# Antibody variants against a DOMON-like domain

The binder covered a surface of the target made mostly of β-strands and bordered by loops, where alanine, leucine and isoleucine side chains lay beside a cluster of arginine and aspartate. The target was a DOMON-like domain-containing protein from Pseudomonadota, and the binder was an antibody Fv. Every structure and effect described here was computed, and none was measured.

Target sequence: MLHQLICHSDTPSAAVDRIDVAVARPEPGILALRYTVAGRIASISLAPPSEPQRTDDLWRTTCFEAFVEAAPGAGYYEFNLSPSSKWAAYHFTDYREGMALAELSPPAIITGANATHIDVDALIYLPANDEPWQLALTAVIEETDGAKSYWALKHPPGKADFHHSDGFVLELA

Starting antibody: VH: EVQLQQSGPELVKPGASVKMSCKASGYTFENSYINWVKQSHGKSLEWIGRIYPDEGYAFYNQKFKGKATLTVDKSSRTAHMELRSLTSADSALYFCVREDDPKLRYMAYWGQGTTVTVSS VL: DILLTQSPAILSVSPGERVSFSCRASQSVYSGLHWYQQRTNGSPRLVIKYISKLESGIPSRFSGSGSGTDFTLSINSVESEDIADYYCQQLQKSPVTFGGGTKLEIK

Modelled complex:
Amino acid sequence: MLHQLICHSDTPSAAVDRIDVAVARPEPGILALRYTVAGRIASISLAPPSEPQRTDDLWRTTCFEAFVEAAPGAGYYEFNLSPSSKWAAYHFTDYREGMALAELSPPAIITGANATHIDVDALIYLPANDEPWQLALTAVIEETDGAKSYWALKHPPGKADFHHSDGFVLELA
Amino acid sequence: EVQLQQSGPELVKPGASVKMSCKASGYTFENSYINWVKQSHGKSLEWIGRIYPDEGYAFYNQKFKGKATLTVDKSSRTAHMELRSLTSADSALYFCVREDDPKLRYMAYWGQGTTVTVSS
Amino acid sequence: DILLTQSPAILSVSPGERVSFSCRASQSVYSGLHWYQQRTNGSPRLVIKYISKLESGIPSRFSGSGSGTDFTLSINSVESEDIADYYCQQLQKSPVTFGGGTKLEIK
């Protein structure tokens, strides 16, 4: 099922018309994602292609993100997915607390781009379980003039905050 | 039932172009990617690219950029692939393939294939 | 590109025997590996997804296993309808690639 990400009202985008994300849980330990950005792609900053590598601070430029509460009371994971194939994975014990590197297999990231669309396919590997997952899905888009826009399924009131529990609106059983 | 009906065999001369079709039925054509796959004489399969019919945008395997062009005609629910500057290496069986679910990228629904023979 | 090497090119077995197909990747392919069956004059059909998950409608005599770079498709009691070519596919790295195939024959 396709979901639309909403641009945060404080960060309007000149280049992006919309961002859609398809999401599935094909196996108890696999999250499948496809982000599609429609707009003027030449005006979006895309990190150059790279070999997969765990990298911090990917959110400083165009980056797609998934937040996963894999079980009640177990904290949550944050995944950062660069169109370059660089990635990061963290685990938090509570809202922005107890952050640690998540020792998980590298996600599979396959990116396509043309003049009007970016397509980022990802397979994210998580510890398998039978619990429903609660997800927040987000994106940071940097434009070539340095402007950034923040996109999420749902934004809490106030500033963009991808970690806020109000954004975990998608359940995968 | 989901069906992908491909156009018939093509016998073409070197240097020419060929355009083959893939007509879809049994699902909402606009909502699923169509992939194209090459099979050289019963050997390995090679992914050529994919196209999203609703908006007509396509992505290609770098190996096939400049060789293949993917298009759609939404009114007839038909996807097309054009191969240009044909050589004997392009002689192959070409499949169109619908993804089972766009979020999963399963290649579950295959057409019957179109054979292209480039005569020397 | 990730190269998938399937061996042997041809497997010949008697009906009822167990057979195993090998797929070796040039670099690690975590869970993003699938198997397809293609009968003579037919189109490929998905058999196993994500290394070991049986596709709906595929007989339970088929199974998949493996990790890292080495993967196996098995049929525990071969039937005449299983005569086909079998291909592995990886989704870990762009471009998506397929193995060269293994042909199953029945003597």
């Amino acid at each position: 099922m396709l979901h639309q990400l909403i641009c945060h009202s404080d960060t309007p985008s000149a280049a992006v018309d919309r961002i859609d994300v398809a999401v599935a849980r094909p196996e108890p330990g696999i999250l499948a994602l496809r982000y599609t950005v429609a707009g003027r792609i030449a005006s979006i900053s895309l990190a150059p292609p790279s070999e997969p590598q765990r990298t911090d601070d990917l959110w400083r430029t165009t980056c797609f993100e998934a937040f996963v509460e894999a079980a009640p009371g177990a904290g949550y994971y944050e995944f950062n997915l660069s169109p370059s194939s660089k990635w990061a994975a963290y685990h938090f014990t509570d809202y922005r607390e107890g952050m640690a590197l998540a020792e998980l297999s590298p996600p599979a990231i396959i990116t396509g781009a043309n003049a009007t669309h970016i397509d980022v396919d990802a397979l994210i590997y998580l510890p398998a379980n039978d619990e429903p997952w609660q997800l927040a899905l987000t994106a940071v888009i940097e434009e070539t003039d340095g402007a950034k826009s923040y996109w999420a399924l749902k934004h809490p009131p106030g500033k963009a905050d991808f970690h806020h529990s109000d954004g975990f609106v998608l359940e995968l059983a | 039932e989901v069906q992908l009906q491909q156009s018939g065999p093509e016998l073409v001369k070197p240097g020419a172009s060929v355009k083959m079709s893939c007509k879809a039925s049994g699902y909402t054509f606009e909502n699923s990617y169509i992939n194209w796959v090459k099979q050289s004489h019963g050997k390995s399969l090679e992914w050529i690219g994919r196209i999203y019919p609703d908006e007509g945008y396509a992505f290609y395997n770098q190996k096939f950029k400049g060789k293949a062009t993917l298009t759609v005609d939404k009114s007839s629910r038909t996807a097309h692939m054009e191969l240009r500057s044909l050589t004997s290496a392009d002689s192959a069986l070409y499949f169109c393939v619908r993804e089972d679910d766009p979020k999963l990228r399963y290649m579950a629904y295959w057409g019957q294939g179109t054979t292209v023979t480039v005569s020397s | 590109d990730i190269l998938l090497t399937q061996s042997p090119a041809i497997l010949s077995v008697s009906p009822g025997e167990r057979v195993s197909f090998s797929c070796r990747a040039s670099q690690s392919v975590y869970s993003g590996l699938h198997w397809y069956q293609q009968r003579t004059n037919g189109s490929p059909r998905l058999v196993i997804k994500y290394i070991s998950k049986l596709e709906s409608g595929i007989p339970s005599r088929f199974s998949g296993s493996g990790s890292g770079t080495d993967f196996t498709l098995s049929i525990n009691s071969v039937e005449s309808e299983d005569i086909a070519d079998y291909y592995c596919q990886q989704l870990q790295k762009s471009p998506v690639t397929f193995g060269g195939g293994t042909k199953l024959e029945i003597k």

Antibody residues are marked HC (heavy chain) or LC (light chain) and numbered sequentially along each chain; unmarked residues belong to the target. Each candidate was compared with the parent sequence, the best design at that point.

## 1. L to S at LC position 91

Changing L to S at LC position 91, in CDR-L3, was predicted to be very harmful. The leucine had only grazed target A108 and I110, yet with serine the antibody could not be placed reliably. Those light contacts did not explain the loss; the leucine may have supported the shape of its loop.

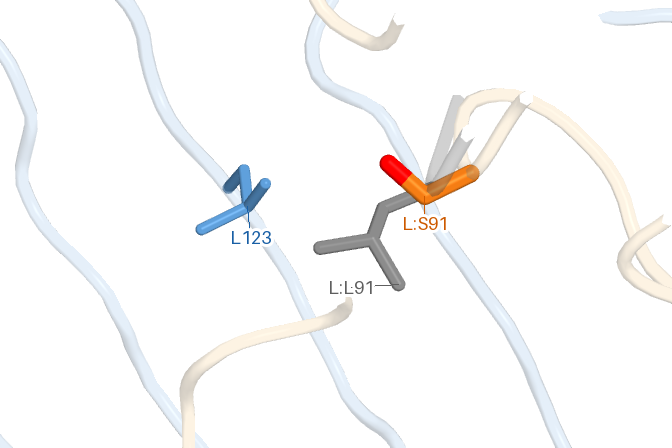
LC L to S at position 91, with the old side chain in gray, the new one in orange and target L123 in blue. The close-ups each come from a single predicted structure, whose polar contacts are dashed; the text counts only contacts that most of the models share.

## 2. Y to W at HC position 57

The candidate with Y to W at HC position 57, in CDR-H2, was predicted to bind far worse. The tyrosine had rested against target T36 and H117, whereas tryptophan gave no dependable binding arrangement. The larger ring system may not have fitted there.

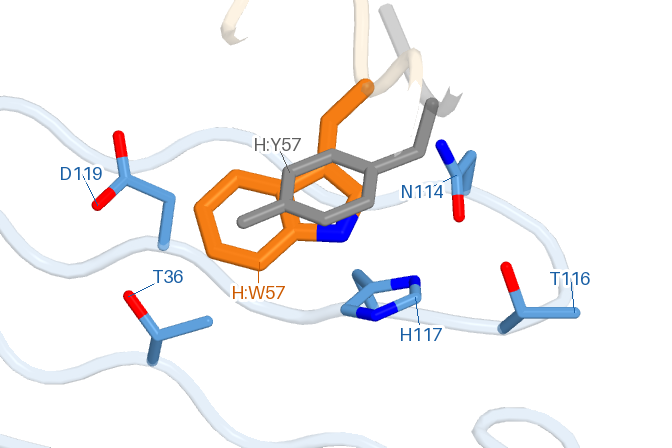
HC Y to W at position 57, with target T36, N114, H117 and D119.

## 3. K to R at HC position 103

For K to R at HC position 103, in CDR-H3, the predicted effect was strongly negative. The lysine had made only marginal contact with target A24 and A32, and arginine left the position of the antibody uncertain. The charge was unchanged, and the contacts offered no clear cause.

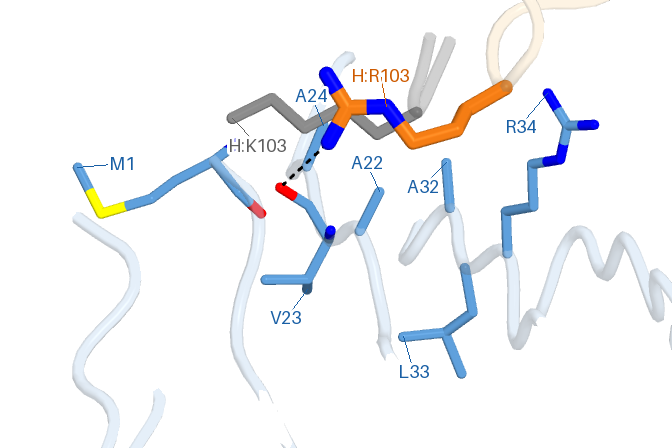
HC K to R at position 103, with target residues including A24, A32 and R34.

## 4. Q to G at LC position 92

A change of Q to G at LC position 92, in CDR-L3, was predicted to diminish binding greatly. The glutamine had lain against target A108 and formed a hydrogen bond to Y125; with glycine, no trustworthy complex emerged. Both the missing side chain and a more flexible backbone could have contributed.

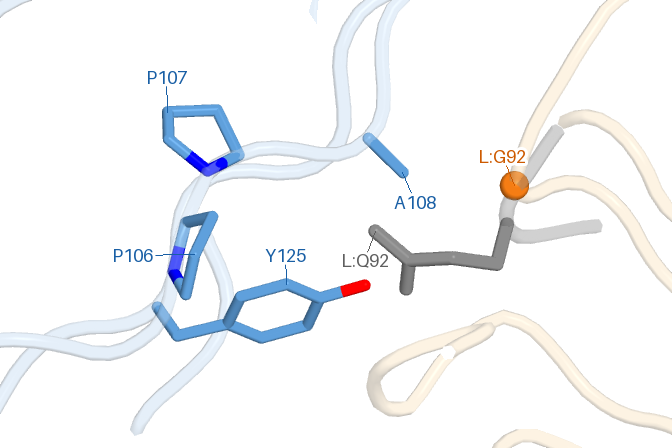
LC Q to G at position 92, with target P106, P107, A108 and Y125.

## 5. R to F at HC position 105

Changing R to F at HC position 105, in CDR-H3, was predicted to boost binding greatly. The arginine had leaned on target D121 without forming a salt bridge, while the phenylalanine met the nonpolar I110. HC D101 gained a salt bridge to target R34 and HC P102 reached A22, although HC E99 came close to the similarly charged D121.

An uncharged ring probably suited this partly hydrophobic surface better than a positive charge in the neighborhood of R34. This candidate became the parent sequence.

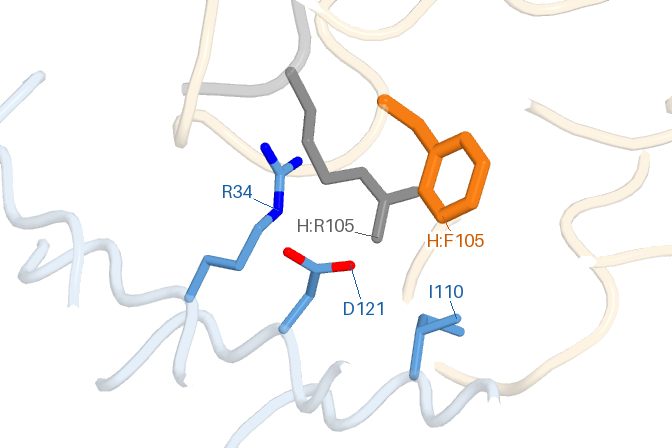
HC R to F at position 105, with target R34, I110 and D121.

## 6. L to R at HC position 104

With L to R at HC position 104, in CDR-H3, the antibody was predicted to bind far worse. The leucine had sat against target I110, D121 and L123, but the arginine lay against R34, a like charge. The salt bridge from HC D101 to R34 also disappeared. Repulsion and lost hydrophobic packing probably outweighed the contacts gained elsewhere.

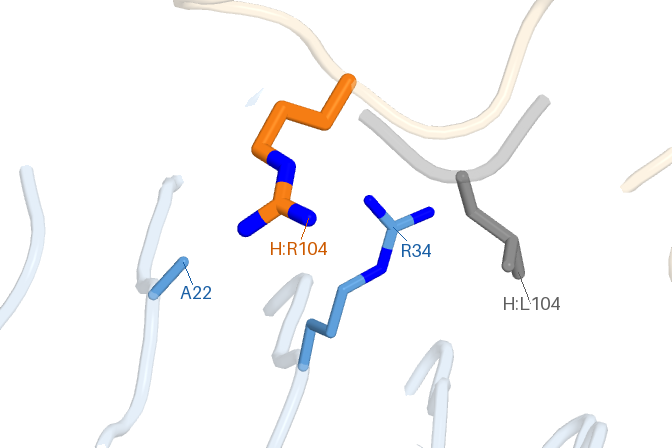
HC L to R at position 104, with target A22 and R34 and the old binder overlaid on the new pose.

## 7. Y to I at LC position 30

The predicted effect of Y to I at LC position 30, in CDR-L1, was negative. The tyrosine had covered target S105 and P106, whereas the isoleucine touched P106 and Y125. The backbone of LC G32 lost its hydrogen bond to Y125. A flat ring seemed to suit this target loop better than a short, branched side chain.

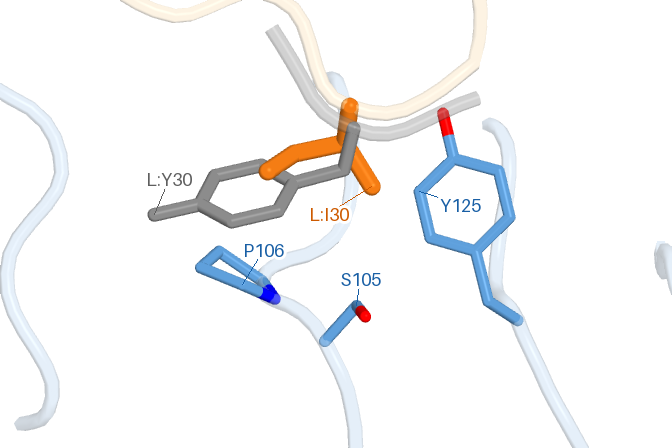
LC Y to I at position 30, with target S105, P106 and Y125.

## 8. L to Y at HC position 104

Changing L to Y at HC position 104 was predicted to be harmful. The tyrosine settled on target A24 and P26, away from the leucine's site on I110, D121 and L123, and HC D101 again lost its salt bridge to R34. Like arginine, tyrosine is larger and more polar than leucine, which may have forced the loop to rearrange.

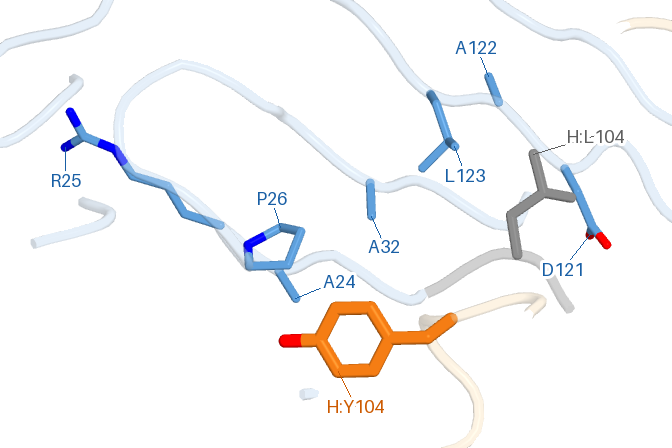
HC L to Y at position 104, with target A24, P26, D121 and L123.

## 9. F to K at HC position 105

The change of F to K at HC position 105 was predicted to diminish binding. In place of the ring's contact with target I110, the lysine touched A32 and L123, formed a salt bridge with D121 and donated a hydrogen bond to the L33 backbone. However, it also sat near the positive R34, which lost its salt bridge with HC D101. The new polar bonds apparently did not repay the cost of placing a charge there, consistent with the earlier advantage of phenylalanine over arginine.

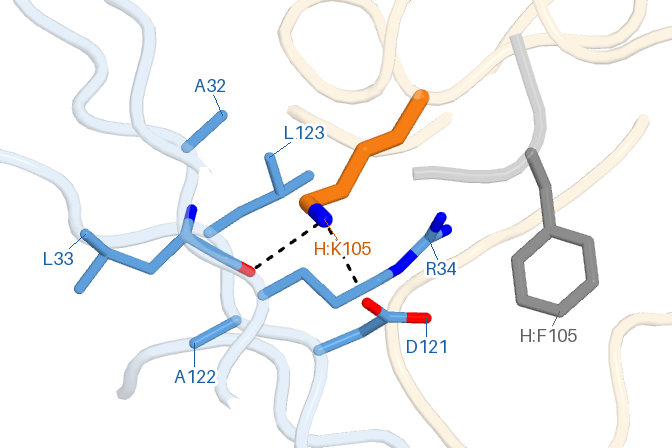
HC F to K at position 105, with target A32, L33, R34, D121 and L123 and the old binder overlaid on the new pose.

## 10. Y to L at LC position 30

The candidate carrying Y to L at LC position 30 was predicted to bind far worse. The leucine kept the contact with target P106 but not S105, and the hydrogen bond from LC G32 to Y125 was again lost. Both aliphatic replacements thus pointed to a preference for tyrosine. Leucine may have cost more because it lacked isoleucine's contact with Y125.

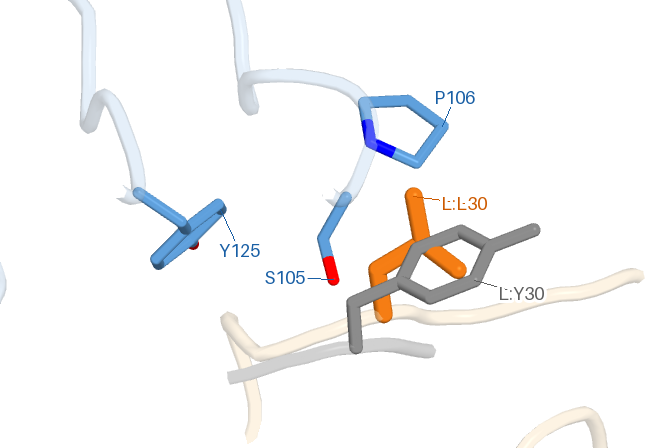
LC Y to L at position 30, with target S105, P106 and Y125.

## 11. D to E at HC position 101

Changing D to E at HC position 101, in CDR-H3, was predicted to be harmless but offered no gain, so it was not kept. Either acid formed the salt bridge with target R34. LC S94 gained a hydrogen bond to the T111 backbone while LC G32 lost its bond to Y125, an exchange that may have balanced out.

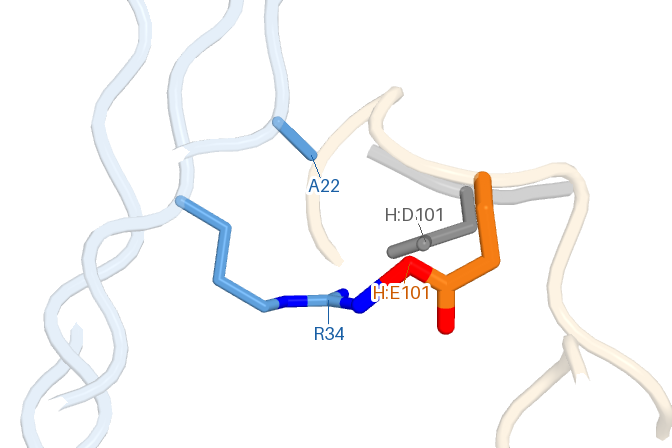
HC D to E at position 101, with target A22 and R34.

## 12. K to Y at LC position 53

For K to Y at LC position 53, in CDR-L2, the predicted effect was about neutral. Both side chains rested on target E27, suggesting that the lysine's charge mattered little. An added hydrogen bond from LC Q92 to Y125 brought no evident benefit, and the parent sequence was retained.

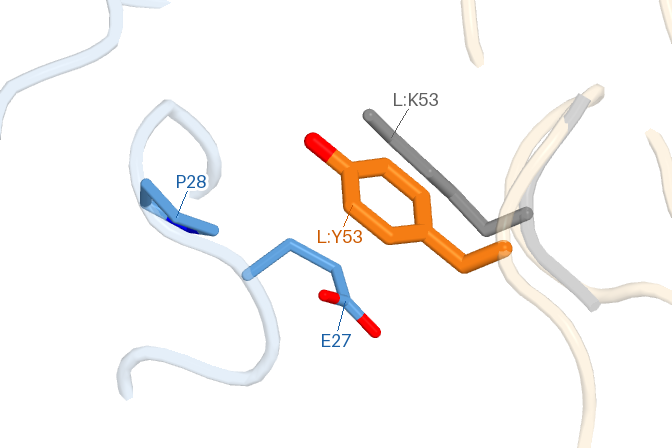
LC K to Y at position 53, with target E27 and P28.

## 13. F to A at HC position 59

A change of F to A at HC position 59, in CDR-H2, was predicted to be harmful. The ring had spanned target G112, A113, H117 and D119, whereas alanine made no lasting contact. HC E55 also lost its bonds to R18 and H117, and HC A58 lost its backbone hydrogen bond to N114. The phenylalanine therefore appeared to anchor the surrounding loop.

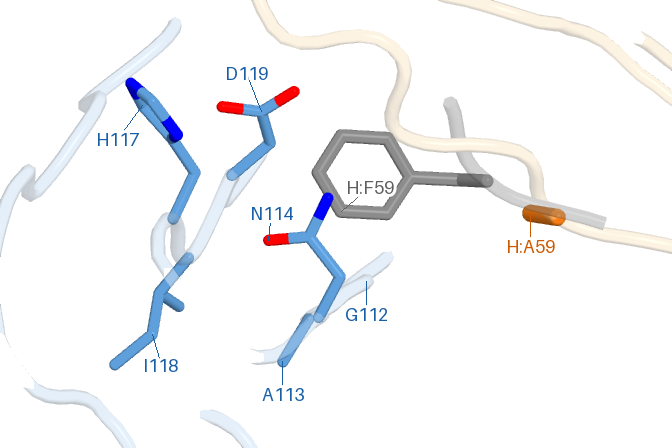
HC F to A at position 59, with target G112, A113, H117 and D119.

## 14. Y to M at LC position 50

Changing Y to M at LC position 50, in CDR-L2, was predicted to diminish binding sharply. Methionine preserved the contacts with target E27, I30 and L123 but lost P26, and LC G32 no longer bonded to Y125. Aromatic rings stack well against proline, and a flexible chain was probably a poor substitute.

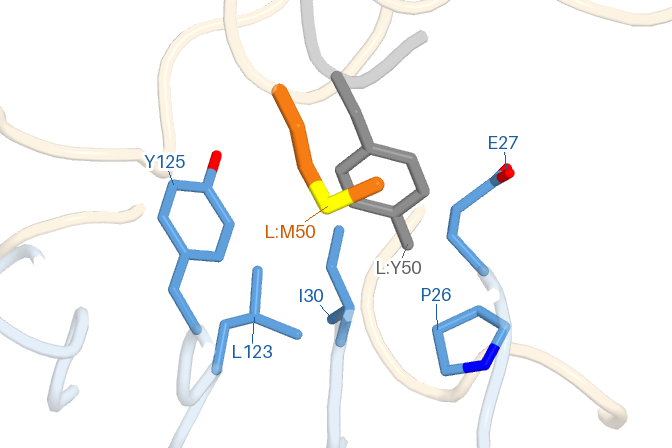
LC Y to M at position 50, with target P26, E27, I30, L123 and Y125.

## 15. P to E at HC position 102

With P to E at HC position 102, in CDR-H3, the antibody was predicted to bind better. The proline had covered target A22, V23, A24 and A32, while the glutamate only brushed A24. HC L104 moved onto A22, A24 and A32, as HC D101 lost its salt bridge to R34 and HC K103 left P26.

The gain may have come from a loop rearrangement that seated leucine on the alanine patch and separated HC E99 from the acidic D121. This candidate became the parent sequence.

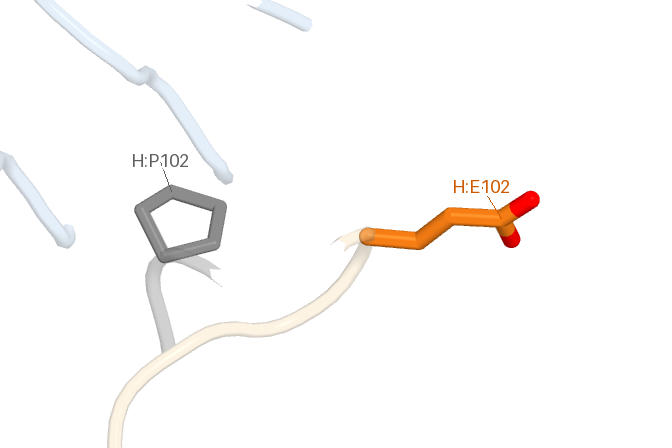
HC P to E at position 102, with the old binder overlaid on the new pose and no target residue near enough to be drawn.

## 16. Y to R at HC position 33

The change of Y to R at HC position 33, in CDR-H1, was predicted to leave binding about the same. The tyrosine had lain against target R34 and formed a hydrogen bond to D119. Arginine made salt bridges with D119 and D121, but put its charge against R34, which lost its salt bridge with HC E99. These effects probably offset each other, and the change was not kept.

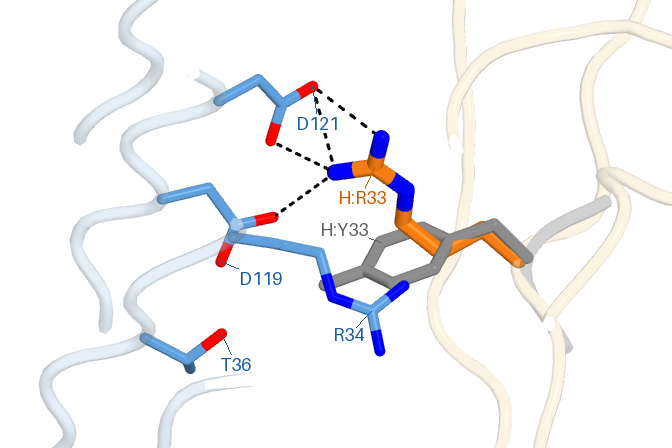
HC Y to R at position 33, with target R34, T36, D119 and D121.

## Final design and target preferences

The best design combined R to F at HC position 105 with P to E at HC position 102. It was predicted to bind far better than the starting antibody, and its interface was modelled with confidence.

Final antibody: VH: EVQLQQSGPELVKPGASVKMSCKASGYTFENSYINWVKQSHGKSLEWIGRIYPDEGYAFYNQKFKGKATLTVDKSSRTAHMELRSLTSADSALYFCVREDDEKLFYMAYWGQGTTVTVSS VL: DILLTQSPAILSVSPGERVSFSCRASQSVYSGLHWYQQRTNGSPRLVIKYISKLESGIPSRFSGSGSGTDFTLSINSVESEDIADYYCQQLQKSPVTFGGGTKLEIK

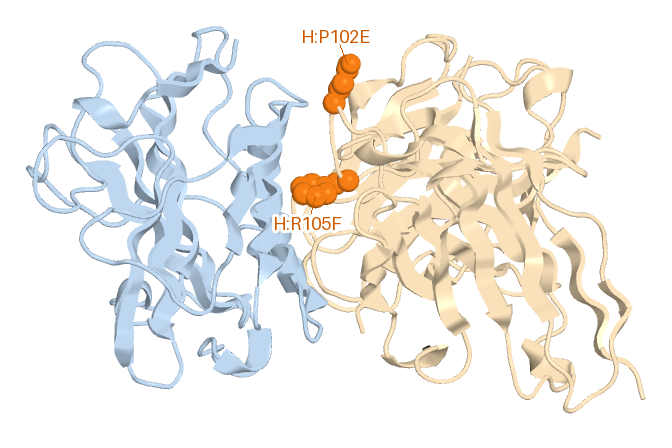
The whole final complex, with the target in pale blue, the binder in pale orange and the side chains that differ from the start as orange spheres.

The predictions favored hydrophobic CDR-H3 residues against the target's strands. In the final complex, HC L104 covered the patch around A22, A24 and A32, while HC F105 lay across A32, L33, R34, D121 and L123. Glutamate was preferred to proline at HC position 102, probably for its effect on loop shape.

Around this center, the predictions favored keeping the aromatic residues: LC Y30 on P106, LC Y50 on P26, HC Y57 on H117 and HC F59 over G112 and A113. They also favored retaining LC L91, HC K103 and the hydrogen-bonding LC Q92. Salt bridges included HC R50 with D119 and D121 and HC E99 with R34, although neither antibody position was varied. HC positions 33 and 101 and LC position 53 each tolerated the one replacement tried.

The predictions argued against a positive charge at HC position 104 or 105, near target R34, against bulkier side chains at HC positions 57 and 104, and against exchanging the contacting rings for nonaromatic side chains.